Client: A methionine on one strand of the target, a universal stress protein from Actinomycetes, stands out at this site. How does my minibinder meet it?

Target sequence: MILGLDTGTRTLTEAEHLLHDLVKALGLGEDTVACTHFVRTGDGPPHVACSLTVPHLPGPAALPDGAGTASGAGRTGPEDLAEGAALAAIAHATGTGGRLVLFPGHGALTGTLGVAEIMARSGIERVVVLAHTGDPAPDTPVVTRDFVRPQWCDGKIVLLTMPAADGRLMPAEVPDPTPCCADHG

Starting binder: SKKEEKNYEIVRAMYSKIMDAVEMPSPEREKLYKELLKKILSMPDEEREKNLEKITRETVEELKRKYGQ

Computed backbone of the complex, before any changes:
């Protein structure tokens, strides 16, 4: 089942914090698929919603007070937040949007790994090098820095990378653009 | 080289901070990366790190206007 959740958090850091807190509170396993989504609802400011694959829909007591939620056709909470939650849930279900914080095999993506190793060990289906044509060679080393955030792209989980020195790659997102998130890591 | 790696580090830091603040379509992300790399390589080495925060802020403001955010 896919749960969308929107508490009106404004930054990716706040939303990742919420996701990690929810996974802990709900007792979800390491194979959980969990995403952040930029959403825009009505005339309100853009913000960040969450989505999670869950075995069961949690009861209202397990969710933040005042949250918008969505699962299937069901919605709860304030109308704008419920809409944001629904947008997140749809993007997750169709693989058309979202930044993956948790995904299958994410815990195995540490140190330096070849492109093929990343795809063999995890749910990442493609590795892309920004501003390059064609896919990188399977043995191209990717220096993960133990921080890997792929995205949904056309129904696939895709890791965006950039060049590093000596023919290596690194994930395009770095571990500490927002210091608060590092404390929960 | 150390200089080459430092330049990549600066561009990755800017790109990551911008992606934390702005939603943009995948094709525009490739364009953003190319523009950041070009901008960094066009300035003296000592100015690159010094201007990281300013360039990041200005880019976020510009992109927010462009995408109505």
């Amino acid at each position: 089942m896919i749960l969308g959740l929107d508490t009106g958090t404004r930054t990716l850091t706040e939303a990742e914090h919420l996701l990690h807190d929810l996974v802990k509170a709900l007792g979800l396993g390491e194979d959980t698929v969990a995403c952040t989504h930029f959403v825009r609802t009505g005339d309100g400011p853009p913000h960040v919603a969450c989505s999670l694959t869950v075995p069961h829909l949690p009861g209202p007591a397990a969710l933040p007070d005042g949250a918008g939620t969505a699962s299937g056709a069901g919605r709860t909470g304030p109308e704008d937040l419920a809409e944001g939650a629904a947008l997140a849930a749809i993007a997750h279900a169709t693989g058309t949007g979202g930044r993956l914080v948790l995904f299958p095999g994410h815990g195995a993506l540490t140190g330096t790994l070849g492109v093929a190793e990343i795809m063999a060990r995890s749910g990442i289906e493609r590795v892309v090098v920004l501003a390059h044509t064609g896919d990188p060679a399977p043995d191209t080393p990717v220096v993960t820095r133990d921080f890997v955030r792929p995205q949904w792209c056309d129904g696939k989980i895709v890791l965006l990378t950039m060049p590093a020195a000596d023919g290596r790659l690194m994930p395009a997102e770095v571990p500490d653009p927002t210091p608060c998130c590092a404390d929960h890591g | 080289s150390k200089k080459e790696e430092k330049n990549y580090e600066i561009v990755r830091a800017m790109y990551s901070k911008i992606m934390d603040a702005v939603e943009m379509p995948s094709p525009e992300r490739e364009k953003l990366y190319k523009e950041l790399l070009k901008k960094i390589l066009s300035m003296p080495d000592e100015e690159r790190e010094k201007n990281l925060e300013k360039i990041t802020r200005e880019t976020v403001e510009e992109l927010k206007r462009k995408y109505g955010q």

Consultant: That is the target's Met162, which touches the binder's Arg12 and Tyr15 on helix 1 and Tyr33 on helix 2. Both tyrosines also reach the target's Leu130, making a hydrophobic patch. All structures and binding outcomes here are computed predictions, not measurements.

Client: What does lysine in place of Glu23 do, in the binder's loop after helix 1?

Consultant: It gives a poorer predicted binder. Glu23 rests against the target's Phe38, whereas the lysine variant cannot be placed reliably. The target's Arg40 is nearby, so a positive charge may be unwelcome.

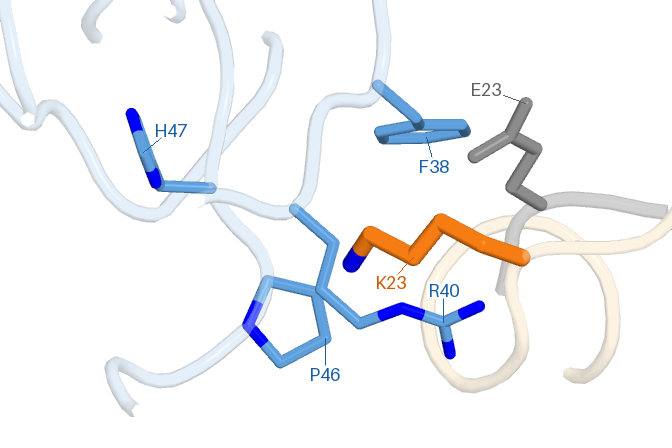
Lysine (orange) in place of Glu23 (gray), with the target's Phe38, Arg40, Pro46 and His47 in blue. Here and below, any dashes link polar atoms that lie close in one sampled model; a bond that most other predictions lack is treated as absent in the text.

Client: And valine in place of Tyr8, on helix 1?

Consultant: Predicted affinity decreases. The tyrosine lies against the target's Pro163 and Ala164, and with valine no dependable binding arrangement emerges. A short, branched side chain probably cannot cover that surface as a ring does.

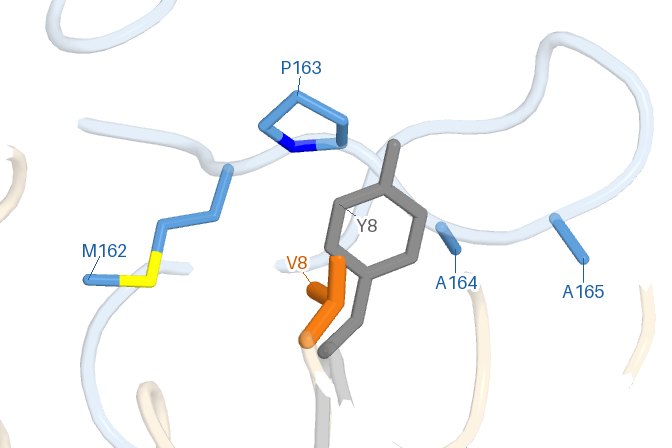
Valine in place of Tyr8, overlaid on the earlier pose beside the target's Pro163, Ala164 and Ala165.

Client: How about glutamate in place of Lys34, on helix 2?

Consultant: The mutation is predicted to be neutral, so the starting design remains the running best. Either side chain touches the target's Ala131, a contact that seems indifferent to charge.

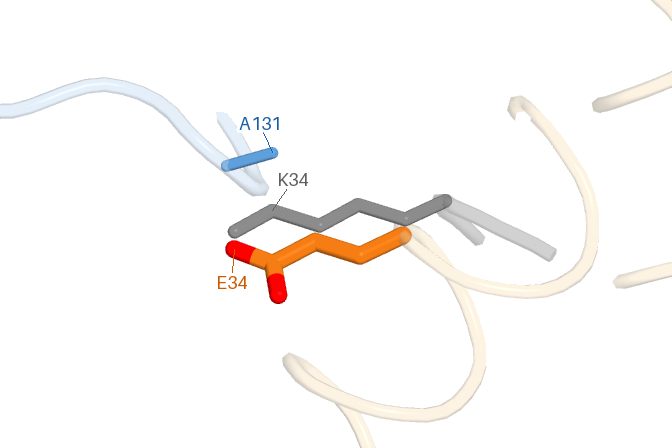
Glutamate in place of Lys34, beside the target's Ala131.

Client: What comes of arginine in place of Glu49, on helix 3?

Consultant: This is a far better predicted binder, and it becomes the running best. Glu49 has no lasting contact with the target, and the arginine only grazes the target's Asp183 and His184. More changes on helix 1: the binder's Lys6 now meets Asp183 and hydrogen-bonds to its backbone, while the binder's Ile10 settles against the target's Ala182. Exchanging a negative charge for a positive one may help the target's acidic tail lie along the binder.

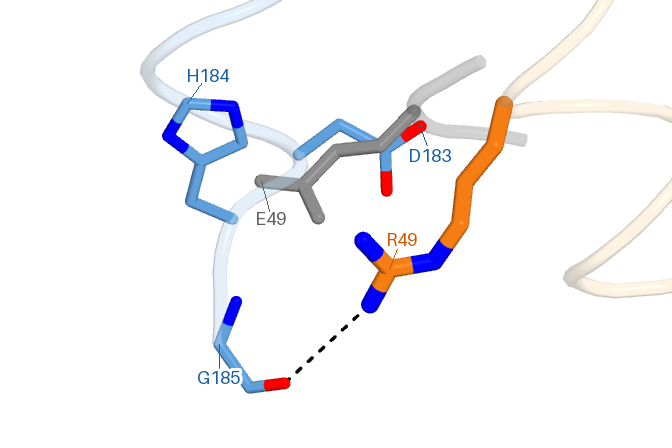
Arginine in place of Glu49 near the target's Asp183 and His184, with the old binder overlaid on the new pose.

Client: With Arg49 carried forward, what about valine in place of Glu23 in the loop?

Consultant: It is predicted to be harmful. Valine keeps the contact with the target's Phe38 and adds its Pro46, His47 and Val48. Meanwhile, the binder's Asp20 gives up the target's Leu12 and a salt bridge to its Arg99, hydrogen-bonding to its Thr13 instead. Since lysine also fares poorly here, the glutamate's charge may matter more than extra hydrophobic contact.

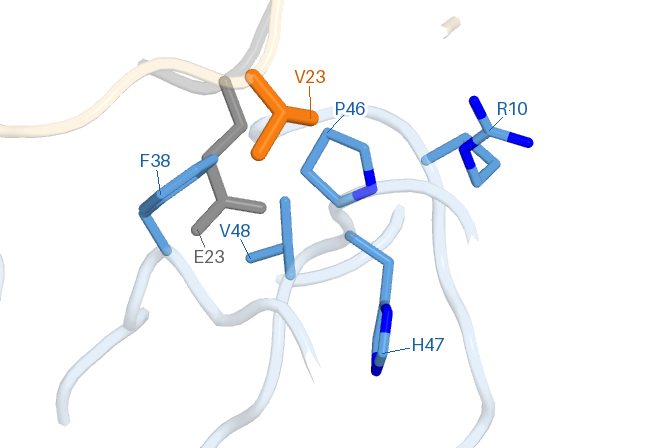
Valine in place of Glu23 near the target's Phe38, Pro46, His47 and Val48, with the old binder overlaid on the new pose.

Client: What happens with tyrosine in place of Glu9, on helix 1?

Consultant: Predicted affinity falls. Glu9 forms a salt bridge with the target's Arg145, while tyrosine merely brushes that arginine and the target's Ala182. The binder's Arg12 also loses its hydrogen bond to the target's Pro163 backbone. An uncharged ring appears to be a poor substitute for the charge pair.

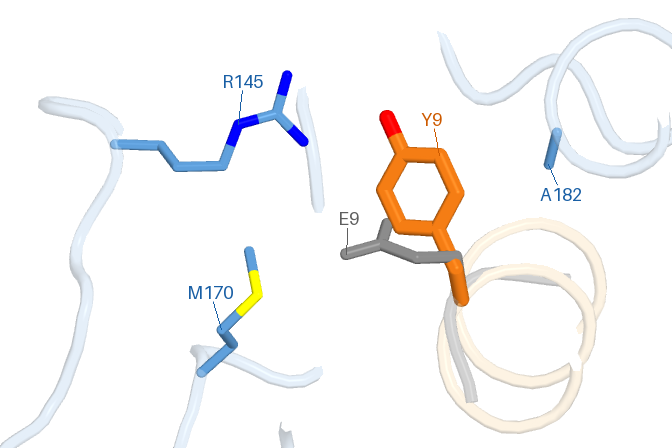
Tyrosine in place of Glu9, with the target's Arg145, Met170 and Ala182.

Client: And phenylalanine in place of Tyr8, on the same helix?

Consultant: That is predicted to be tolerated, with no gain, so tyrosine stays. Both rings cover the target's Pro163 and Ala164. Taken with the valine round, this suggests that the ring matters and the hydroxyl is dispensable.

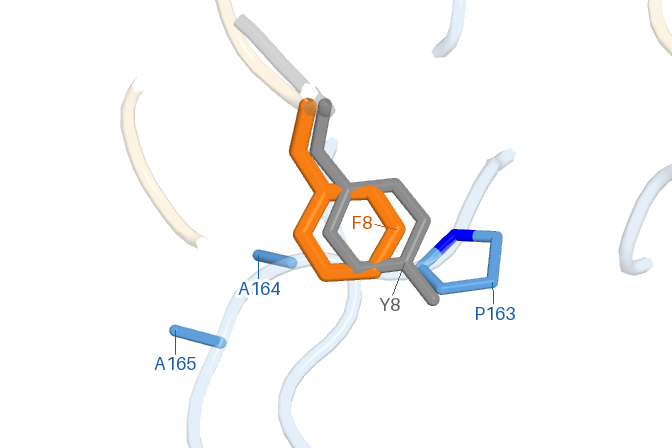
Phenylalanine in place of Tyr8, with the target's Pro163, Ala164 and Ala165.

Client: How does glutamate in place of Lys34 on helix 2 fare now that Arg49 is present?

Consultant: Again it is predicted to be neutral, and it is not kept. The contact with the target's Ala131 persists, and the binder's Tyr8 additionally reaches the target's Ala165, without evident benefit.

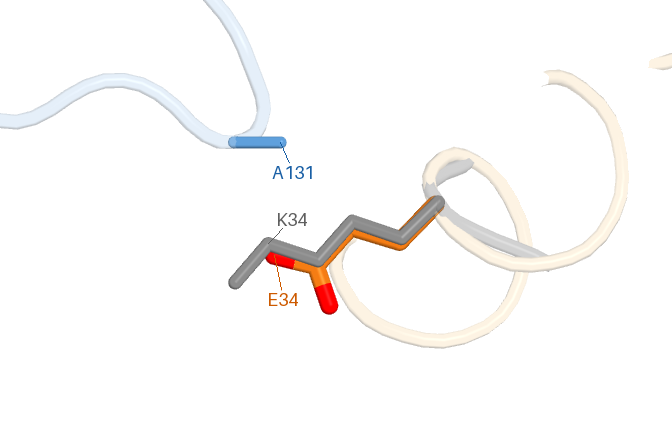
Glutamate in place of Lys34, next to the target's Ala131.

Client: What about isoleucine in place of its neighbour, Tyr33?

Consultant: The mutation is predicted to be deleterious. Isoleucine touches the same target residues, Leu130, Ala131 and Met162, but helix 1 changes. The binder's Glu9 trades its salt bridge for contact with the target's Ala182, its Lys6 loses the backbone hydrogen bond, and its Tyr8 leaves the target's Ala164. The larger ring may help seat the whole binder.

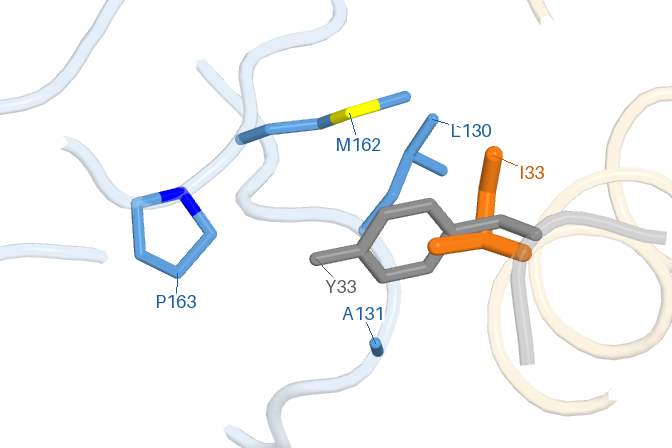
Isoleucine in place of Tyr33, with the target's Leu130, Ala131 and Met162.

Client: On helix 3, what does tryptophan in place of Arg48 do?

Consultant: Predicted affinity decreases sharply. In the running best, Arg48 lies against the target's Asp183 and forms a salt bridge with it, while tryptophan finds no stable partner. The binder's Arg49 takes over the bridge without making up the loss, which suggests that the position of the charge matters.

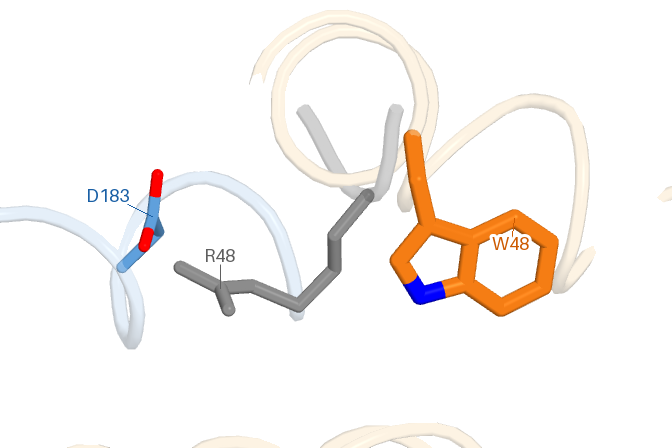
Tryptophan in place of Arg48, with the target's Asp183.

Client: And phenylalanine in place of Leu52, a turn further along?

Consultant: That variant is a poorer predicted binder. Leucine meets the target's Pro179 and Asp183, but phenylalanine keeps only the proline. The binder's Lys6 also loses its packing and hydrogen bond with Asp183, and the binder's Glu9 loses its salt bridge. The bulkier ring may nudge the target's tail aside.

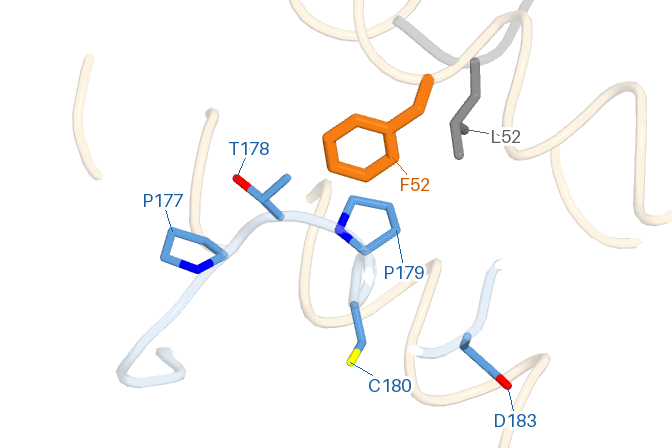
Phenylalanine in place of Leu52, with target residues including Pro179 and Asp183.

Client: What follows from phenylalanine in place of Arg29, on helix 2?

Consultant: It is predicted to be severely damaging. Arg29 hydrogen-bonds to the target's Gln151, which a phenylalanine side chain cannot do, and the variant has no trustworthy placement on the target. Losing that polar contact is a plausible cause, though an unproven one.

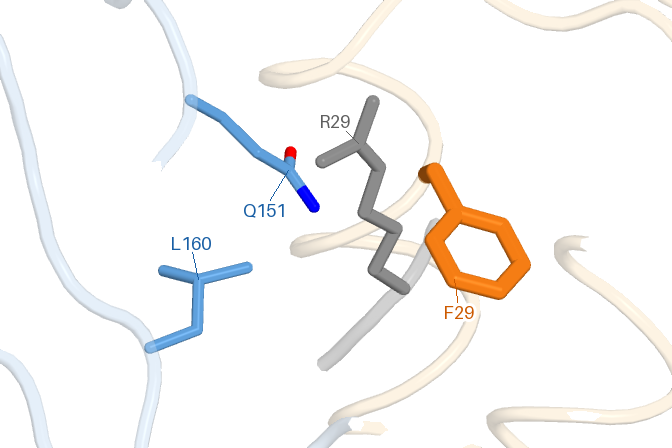
Phenylalanine in place of Arg29, with the target's Gln151 and Leu160.

Client: How about leucine in place of Lys6, early in helix 1?

Consultant: It is predicted to be harmless but brings no advantage, so lysine stays. Leucine still touches the target's Asp183, without the lysine's hydrogen bond or salt bridge. The binder's Ile10 and Asp20 also part from the target's Ala182 and Arg99, respectively. Those interactions therefore look dispensable in this design.

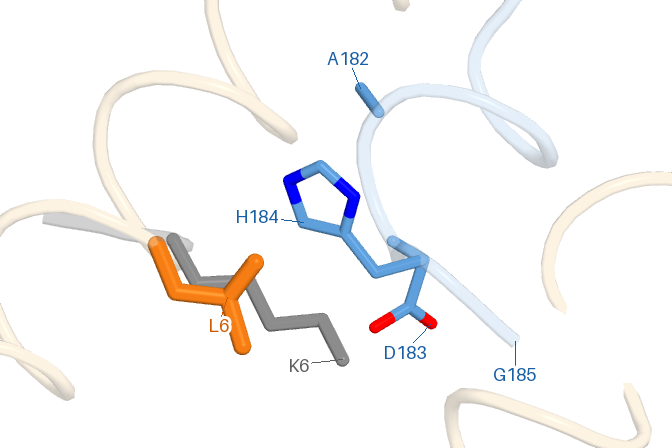
Leucine in place of Lys6, with the target's Ala182, Asp183 and His184.

Client: And glutamine in place of Arg12, midway along helix 1?

Consultant: Predicted affinity increases, making this the running best. Arg12 puts its positive charge close to the target's Arg145. Glutamine removes that pairing, keeps contact with the target's Met162, Met170 and Val174, though not Ala172, and hydrogen-bonds to the target's backbone at Pro171 instead of Pro163. Elsewhere, the binder's Tyr8 gains the target's Ala165, and the binder's Asp20 loses its salt bridge. Relief of charge repulsion is the likely explanation.

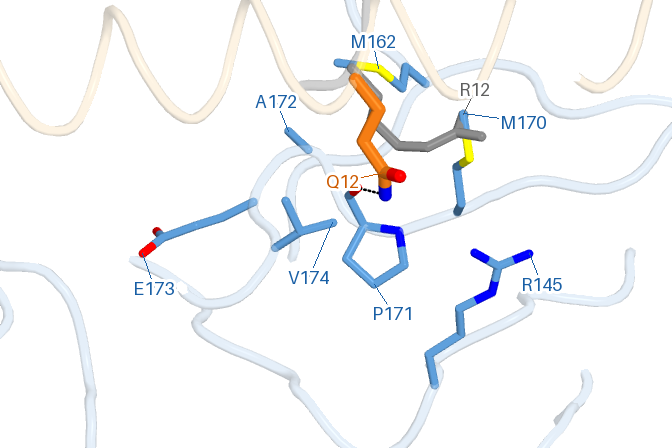
Glutamine in place of Arg12, with the target's Arg145, Met162, Met170, Pro171 and Val174.

Client: Keeping Gln12 and Arg49, what about glycine in place of Pro25, in the loop before helix 2?

Consultant: The result is a far poorer predicted binder, whose position on the target is uncertain. Pro25 has no steady partner on the target, so contacts don't explain this. Proline may stiffen a loop that glycine leaves too flexible.

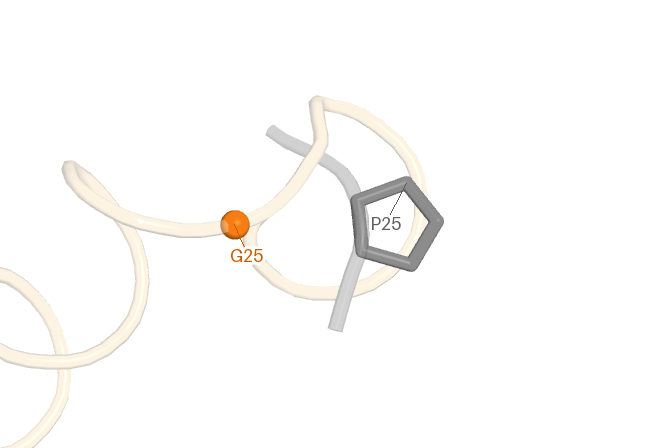
Glycine in place of Pro25, overlaid on the earlier pose, with no target residue close enough to draw.

Client: What does asparagine in place of Ser16 do, on helix 1?

Consultant: It is predicted to be very harmful. Serine fits against the target's Glu173 and Pro177 and hydrogen-bonds to the backbone of its Val174. With asparagine, no convincing complex emerges, perhaps because this spot has room only for a small side chain.

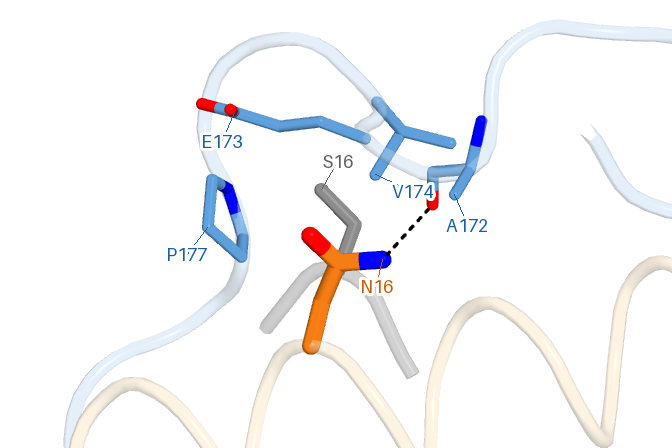
Asparagine in place of Ser16, with the target's Glu173, Val174 and Pro177.

Client: And arginine in place of the adjacent Lys17?

Consultant: Predicted affinity is essentially unchanged, and the mutation is not kept. Both side chains lie along the target's Pro177 and Pro179. Arginine adds a hydrogen bond to the Pro177 backbone, but the binder's Glu30 loses touch with the target's Leu130, so the changes may cancel.

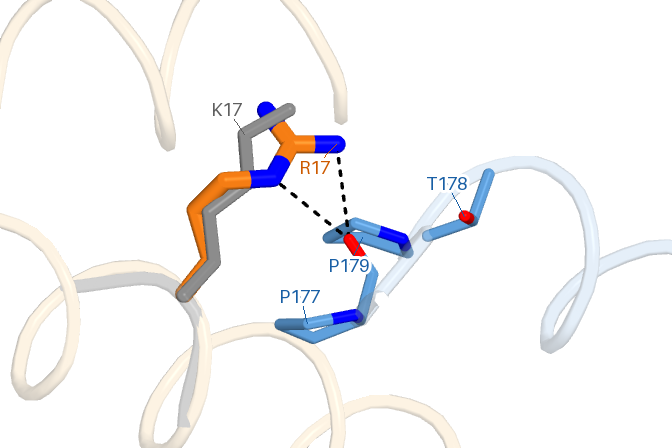
Arginine in place of Lys17, with the target's Pro177, Thr178 and Pro179.

Client: Which design comes out best overall?

Consultant: The one with arginine in place of Glu49 and glutamine in place of Arg12. It is a far better predicted binder than the start, and its interface is modelled with confidence.

Its sequence is: SKKEEKNYEIVQAMYSKIMDAVEMPSPEREKLYKELLKKILSMPDEERRKNLEKITRETVEELKRKYGQ

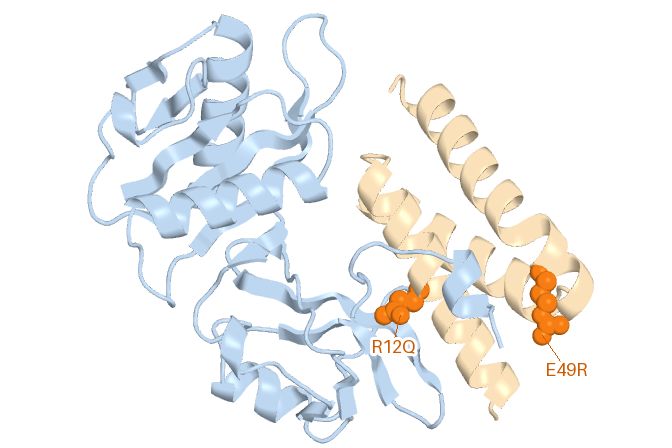
The final complex, with the target pale blue, the binder pale orange, and the binder's Gln12 and Arg49 as orange spheres.

Client: So what does this target want from a binder?

Consultant: The predictions favor aromatic cover for its hydrophobic surface: a ring at binder position 8 over the target's Pro163 and Ala164, and the binder's Tyr33 over the target's Leu130 and Met162. The binder's Tyr15 shares that patch, though no round tests it.

They also favor matched charges. Near the target's Arg145, that means glutamate at binder position 9 and neutral glutamine at 12. Near the target's Asp183, it means arginines at binder positions 48 and 49, with leucine at 52. The binder's small Ser16, acidic Glu23, rigid Pro25 and polar Arg29 are worth keeping, while its positions 6, 17 and 34 accept the substitutions tried.

On the binder, the predictions argue against positive charge at 12 or 23, extra bulk at 16 or 52, smaller branched residues at 8 or 33, glycine at 25, and aromatic rings in place of the charged residues at 9, 29 and 48.